# Reading a minibinder's interface with thymidylate synthase

The target was a sequence listed as thymidylate synthase from Pseudomonadota, possibly a single domain of it: MGQVELRLSDCVRIARDVMARQVGEDVVMLDLARGDYFGLDSVGARVWQLMGEGKTLAEVCNVMMQEYEVSRETIEHDVTMLAEELAARGLIIPG

The starting design was a 90-residue minibinder: MRPLRGYRVFRYRPLWELITEDYRIAVLESERGGYVQALPLPLGEDIEENELIVERLEDPEREEEEIKRNPDEIAREYREIAEFARRLRR

The two are predicted to dock like this:
């Protein structure tokens, strides 16, 4: 039950009890509900920022391909997997 | 164009954590480095009223020792930062 399947047409929102701040290229997060601390490196931090703008995962992939040297197949897999991991940890929600 | 590098998600381990009625402070460590994270309390209902302060640490173990040695001073510094942040909101 901790797994969430997401499609490229989906949008996500940051979960209500999650606070985040950018530090350098990283994002550092506090999950207030669980008292857990997480972080994202530069790639994940960029994806997080784009998700917070309300983009679909497909749109996030489009932006990432403009900024990173990566194939469409690879970035679609990576963004989807990251989003599903974040959702499984309760850091984002579909929607 | 940048090569695609990075981790997806990593969990910080708190070396030290102090929660009071006025703030929550944690010194965090992971394979990517150390941070101090401070959250002024009490929490407001609007996201804009809740200011999470994060600063990178070069030596998280030394900072932890300093906080343990003088926690009231460190807490005062973070309270002052939180109060300043709240004034900017007005």

Let's get our bearings at the site. The binder's first strand paired with the target's strand at Tyr37 to Gly39. Its other strands lay over the target's Met19, Arg21, Val28 and Leu30, while its N-terminal loop reached toward the target's Val43 and Tyr68.

Every structure and binding effect here came from computer modelling, and none was measured. Each step made one substitution in the baseline, meaning the best design so far.

## 1. Leu52Ile

Here's the takeaway for Leu52Ile: predicted binding deteriorated. In the binder's fourth strand, Leu52 had rested against the target's Met19, Arg21 and Leu30, with a backbone hydrogen bond to Arg21. Isoleucine is just as greasy but branches closer to the backbone, which may have spoiled the fit. The variant could not be placed reliably, so that remained a guess. Leucine stayed.

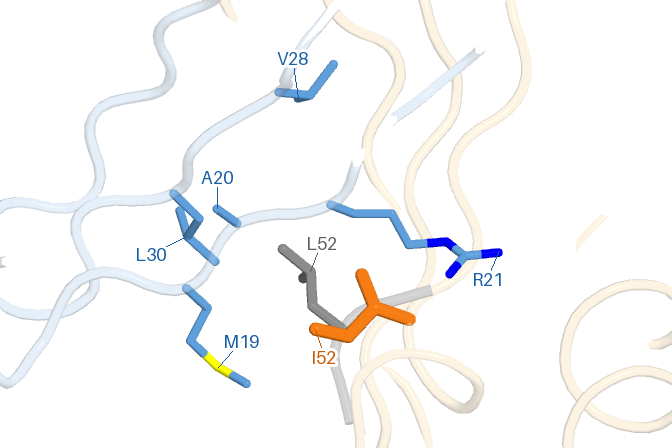
Leu52Ile near the target's Met19, Arg21 and Leu30, with the old side chain gray, the new one orange and target residues blue. In every panel, a dashed line is a polar contact in that particular model; the text counts only contacts that most of the models share.

## 2. Tyr12Asn

For Tyr12Asn, the model expected binding to fall sharply. Tyr12, in the binder's first strand, had covered the target's Val28, Tyr37, Phe38 and Gly39 and shared a backbone hydrogen bond with Tyr37. No trustworthy pose emerged with asparagine. A small polar amide was probably a poor stand-in for a broad ring on this largely nonpolar surface, and the tyrosine remained.

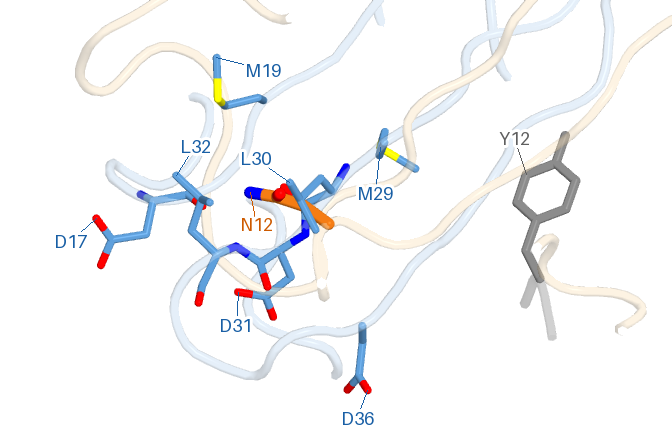
Tyr12Asn laid onto the earlier design's pose, with the target's Met19, Leu30, Leu32 and Asp36.

## 3. Met1Leu

The Met1Leu variant was dropped, with much weaker predicted binding. At the tip of the binder's N-terminal loop, Met1 had leaned on the target's Tyr68 and Glu69. Leucine is branched and less flexible, but those contacts hardly explained so large an effect, and the modelled complex was too uncertain to say more.

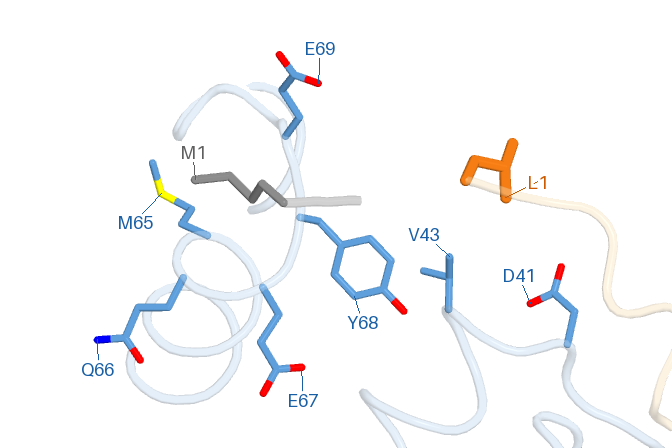
Met1Leu laid onto the earlier design's pose, with the target's Glu67, Tyr68 and Glu69.

## 4. Val9Leu

Against the target, the Val9Leu form was predicted to perform better than the baseline. In the binder's first strand, valine had touched the target's Leu40, Glu85 and Leu86. Leucine kept Leu40 and Leu86, left Glu85, and reached Phe38 and Arg89. Its extra length plausibly filled more of this mostly hydrophobic space between strand and helix. Leu9 entered the baseline.

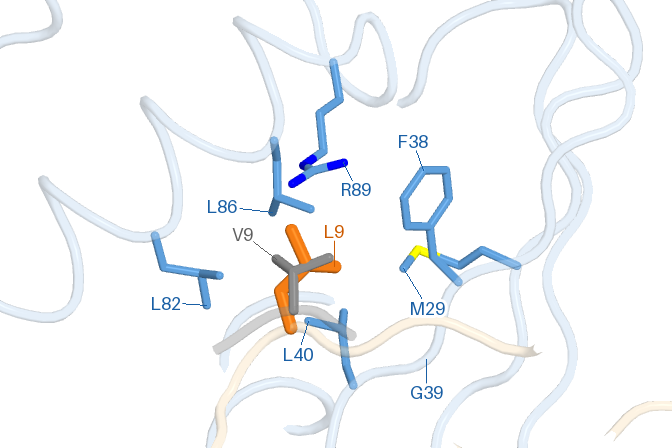
Val9Leu among the target's Phe38, Leu40, Leu86 and Arg89.

## 5. Tyr12Phe

The takeaway for Tyr12Phe was that computed binding held steady. Phenylalanine preserved the packing against the target's Val28, Tyr37 and Phe38 and the backbone hydrogen bond, though it lost Gly39. Elsewhere, the binder's Tyr7 met the target's Val43. The ring, then, seemed to matter more than its hydroxyl. With nothing gained overall, the baseline kept Tyr12.

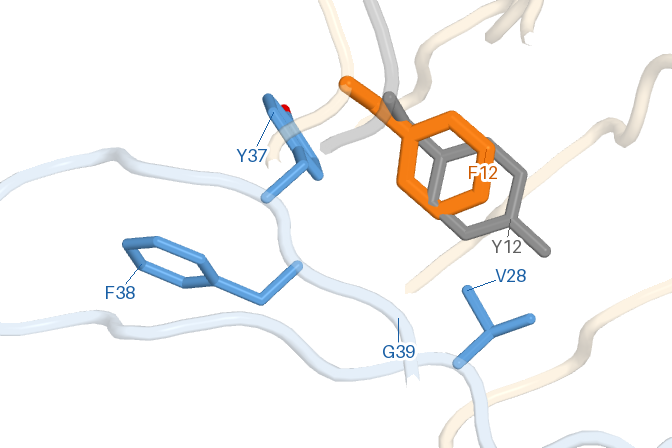
Tyr12Phe beside the target's Val28, Tyr37, Phe38 and Gly39.

## 6. Leu9Asn

For Leu9Asn, the model expected binding to fall. The binder gave up leucine's packing against the target's Phe38, Leu40, Leu86 and Arg89, and asparagine instead hydrogen-bonded to Glu85 and Arg89. The binder's Arg56 also picked up the target's Val23. For this amide, the new interactions apparently did not repay the loss, so Leu9 stayed.

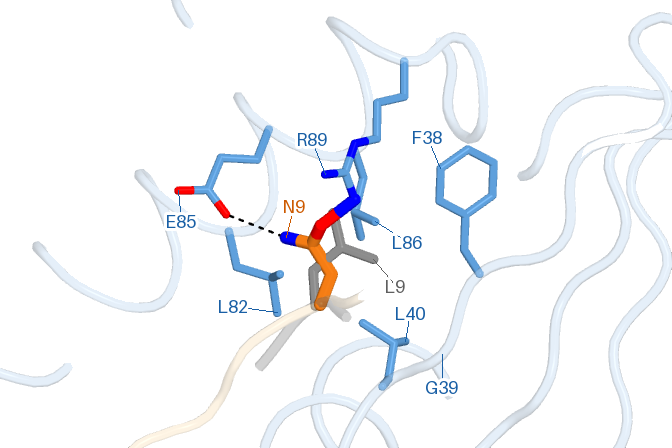
Leu9Asn with the target's Leu40, Glu85, Leu86 and Arg89.

## 7. Tyr12His

The Tyr12His variant was discarded, as it was predicted to bind far worse. Histidine kept the backbone hydrogen bond and still touched the target's Tyr37 and Phe38, but no longer reached Val28 or Gly39. Now recall that phenylalanine had also lost Gly39 without a penalty. That comparison suggested a need for a larger, less polar ring, one able to cover Val28.

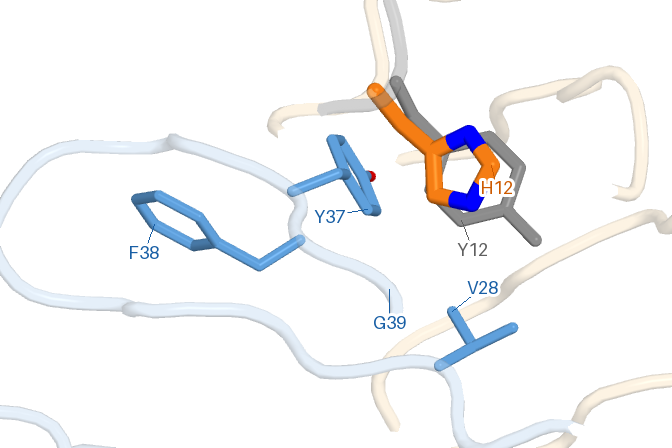
Tyr12His beside the target's Val28, Tyr37, Phe38 and Gly39.

## 8. Leu9Ser

In the model, the Leu9Ser form performed on a par with the baseline. Like asparagine, serine traded leucine's packing for hydrogen bonds to the target's Glu85 and Arg89. Farther away, the binder's Arg24 and Arg56 gained hydrogen bonds to the target's backbone at Gly35 and Val23, respectively, and the binder's Arg32 switched its salt bridge from the target's Asp26 to Asp41.

So why did serine fare better than asparagine? The local contacts did not say. Its smaller size or those distant adjustments may have helped. Leucine remained in place.

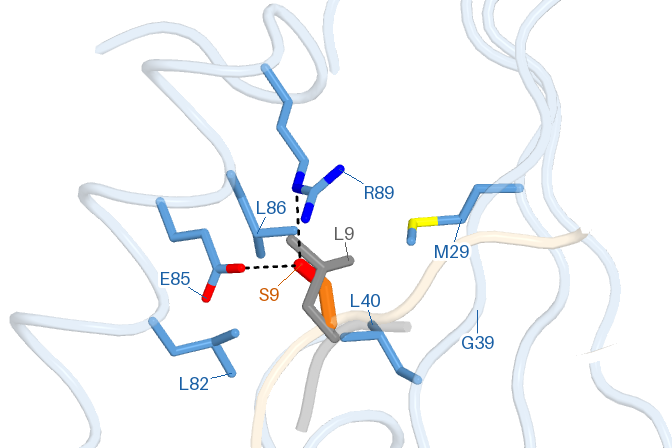
Leu9Ser with the target's Leu40, Glu85, Leu86 and Arg89.

## 9. Leu43Phe

Here's the takeaway for Leu43Phe: predicted binding was about unchanged. The binder's Leu43, in a loop, had only grazed the target's Leu32. Phenylalanine settled against both Leu32 and Met19, which are sensible partners for a nonpolar ring. Yet the added contact brought no evident benefit from this position, and it was not carried forward.

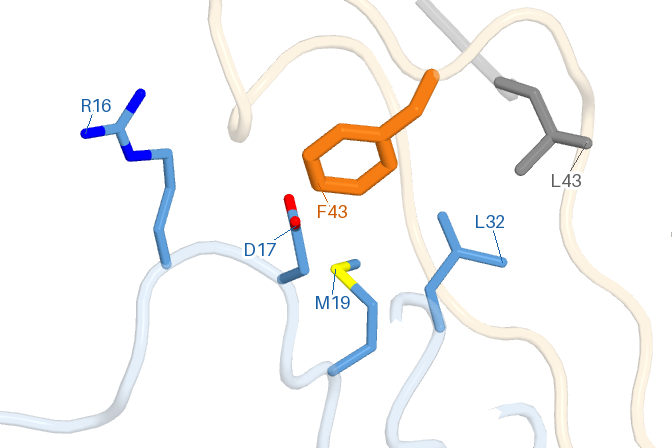
Leu43Phe near the target's Met19 and Leu32.

## 10. Arg24Lys

For Arg24Lys, the model expected binding to hold. In this baseline, Arg24 of the binder's second strand only brushed the target's Leu30, Leu32, Gly35 and Tyr37. Lysine kept the positive charge and faint contact with Gly35 and Tyr37. Other contacts shifted too: the binder's Glu48 gained a salt bridge to the target's Arg16, for example, while the binder's Arg32 lost its own to Asp26. A lightly engaged position evidently tolerated either base, and arginine stayed.

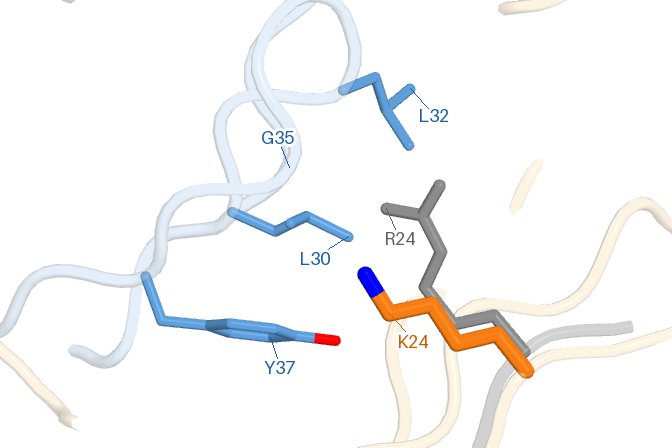
Arg24Lys near the target's Leu30, Leu32, Gly35 and Tyr37.

## 11. Tyr12Gly

The Tyr12Gly variant was set aside, with a steep drop in predicted binding and no dependable pose. Glycine removed the ring that had covered the target's Val28 and Tyr37 to Gly39, and its flexibility may also have loosened the binder's strand. This agreed with the earlier substitutions here, where only phenylalanine had matched tyrosine.

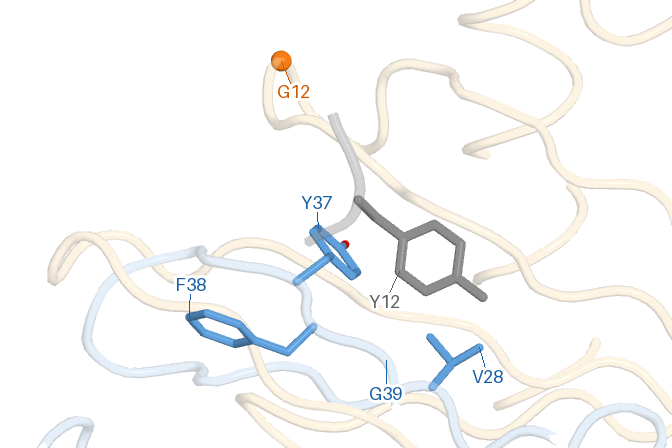
Tyr12Gly laid onto the earlier design's pose, with the target's Val28, Tyr37, Phe38 and Gly39.

## 12. Pro3Val

Against the target, the Pro3Val form was computed to be level with the baseline. In the binder's N-terminal loop, proline and valine alike made only glancing contact with the target's Tyr68 and Glu69. The binder's Arg2 lost a hydrogen bond to Tyr68, while its Arg56 gained contact with the target's Val23. Neither side chain at position 3 seemed to contribute much, and proline was retained.

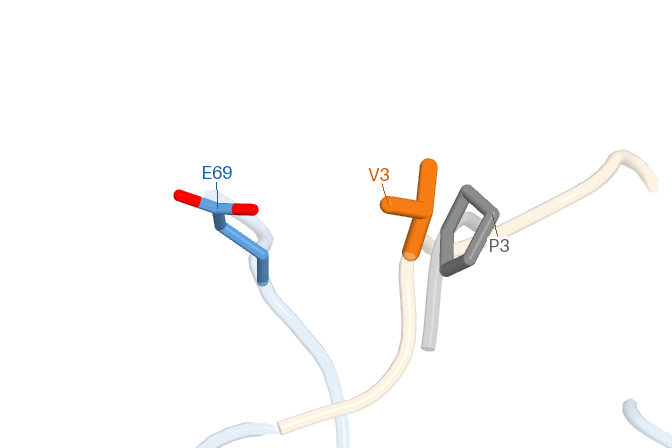
Pro3Val next to the target's Glu69.

## 13. Leu28Lys

The takeaway for Leu28Lys was that predicted binding deteriorated. Both side chains, from the binder's second strand, lay against the target's Tyr37. However, the binder lost contacts from Ala26 to that same tyrosine and from Leu52 to the target's Ala20, along with Arg2's hydrogen bond to the target's Tyr68. New contacts from the binder's Tyr7 did not compensate. A charged, flexible side chain may have unsettled the nonpolar packing around Tyr37. Leu28 stayed.

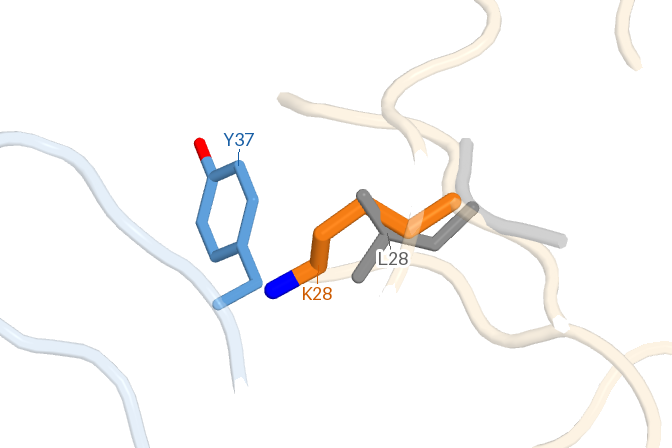
Leu28Lys against the target's Tyr37.

## 14. Asn50Gln

For Asn50Gln, the model expected binding to stay about where it was. This binder loop residue touched the target's Met19 either way, although the binder's Leu52 slipped off the target's Ala20. Lengthening the amide by one carbon found no new partner, which probably explained the tie. The baseline kept asparagine.

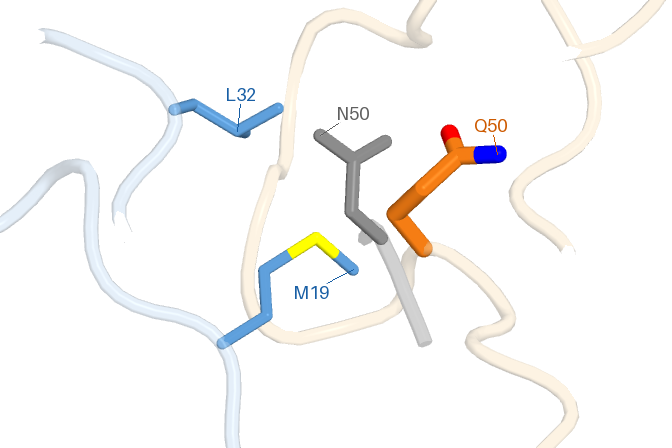
Asn50Gln near the target's Met19 and Leu32.

## 15. Leu4Phe

The Leu4Phe variant was a keeper, predicted to bind the target better. From the binder's N-terminal loop, leucine had contacted the target's Val43, Tyr68 and Val70. Phenylalanine held on to these and extended to Thr74, Ile75 and Asp78 on a target helix. The binder's Tyr7 also gained packing on the target's Val43 and Glu85, plus a hydrogen bond to Glu85, while the binder's Leu9 lost the target's Phe38. The larger ring likely filled a pocket that leucine had only partly occupied. Phe4 joined Leu9 in the baseline.

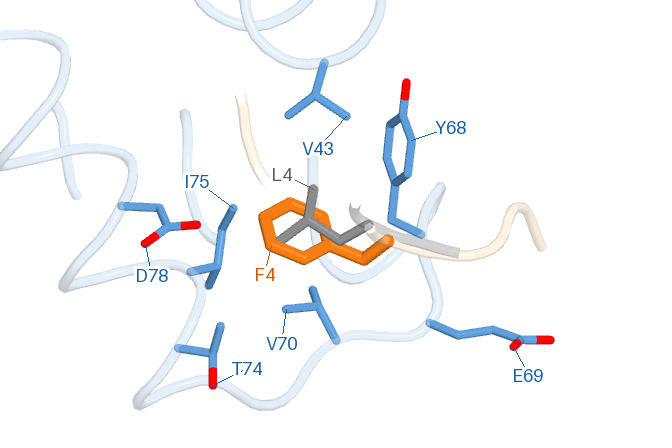
Leu4Phe among the target's Val43, Tyr68, Val70, Thr74, Ile75 and Asp78.

## 16. Pro40Tyr

Against the target, the Pro40Tyr form was predicted to perform far better than the baseline. Pro40, in the binder's third strand, had made no consistent contact. Tyrosine spread across the target's Met19, Leu30 and Leu32. The binder's Leu9 regained the target's Phe38 and its Leu52 picked up Leu30, although its Arg32 lost the salt bridge to the target's Asp26.

Covering that hydrophobic patch was the likely benefit, and replacing proline may also have suited the strand's backbone. Notice that Leu43Phe had reached Met19 and Leu32 without a gain, so Leu30 or the angle of approach may have mattered. Tyr40 was carried forward.

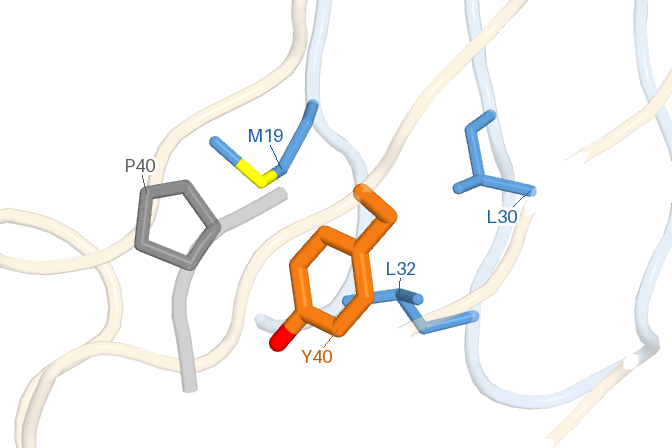
Pro40Tyr with the target's Met19, Leu30 and Leu32, the old binder laid onto the new pose.

## 17. Tyr7Val

Here's the takeaway for Tyr7Val: modelled binding held steady. In the binder's N-terminal loop, Tyr7 had lain against the target's Val43, Asp78, Met81, Leu82 and Glu85, hydrogen-bonding to Glu85. Valine kept Val43, Asp78 and Leu82 and added Gly44, while the binder's Arg8 lost its packing and backbone hydrogen bonds with the target's Asp41. The contacts did not fully explain the tie, though the retained nonpolar packing may have sufficed. Tyrosine stayed.

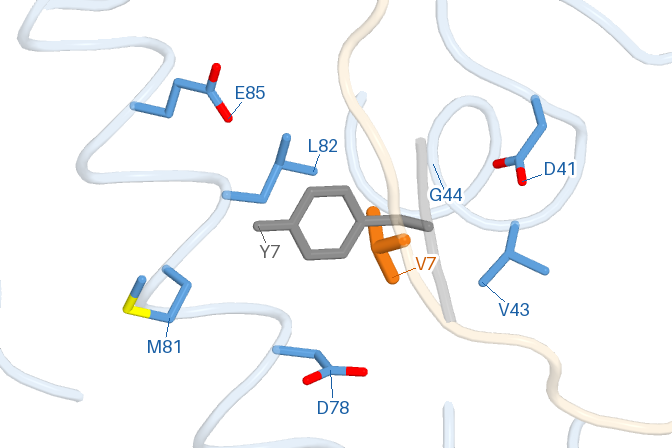
Tyr7Val among the target's Val43, Gly44, Asp78, Met81, Leu82 and Glu85.

## What this target wants from a binder

The best design carried Val9Leu, Leu4Phe and Pro40Tyr, and was predicted to bind far better than the start, with a confidently modelled interface.

Its sequence was: MRPFRGYRLFRYRPLWELITEDYRIAVLESERGGYVQALYLPLGEDIEENELIVERLEDPEREEEEIKRNPDEIAREYREIAEFARRLRR

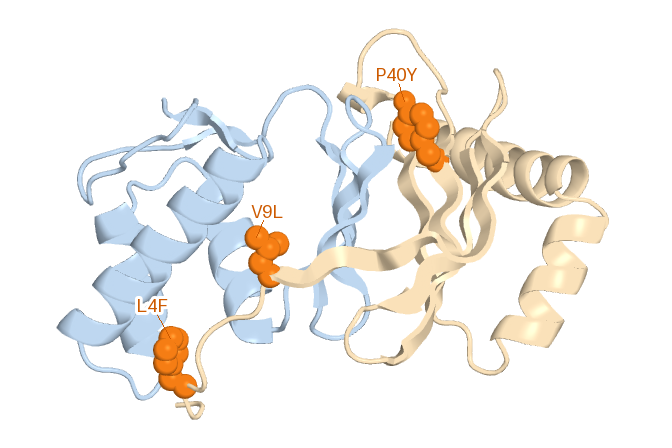
The whole final complex, with the target pale blue, the binder pale orange and the side chains that differ from the start as orange spheres.

So what did the predictions favor? Above all, they favored well-placed nonpolar bulk around the paired strands. Binder position 12 called for tyrosine or phenylalanine over the target's Val28, Tyr37 and Phe38. Position 40 did best with tyrosine across the target's Met19, Leu30 and Leu32, and position 4 with phenylalanine among its Val43, Tyr68, Val70 and Ile75. At position 9, leucine beat valine beside the target's Leu40 and Leu86, although serine matched leucine.

Around these, the modelled binder kept backbone pairing to the target's Tyr37, Gly39 and Asp41, and salt bridges from its Arg2, Arg11 and Glu51 to the target's Glu25, Asp36 and Arg21, respectively. Those salt bridges were never tested directly.

The predictions argued against glycine, asparagine or histidine at binder position 12, asparagine at 9 and lysine at 28. They also favored leaving the binder's Met1 and Leu52 alone, since even conservative replacements fared worse. Binder positions 3, 7, 24, 43 and 50 each tolerated the substitution tried, with no predicted gain.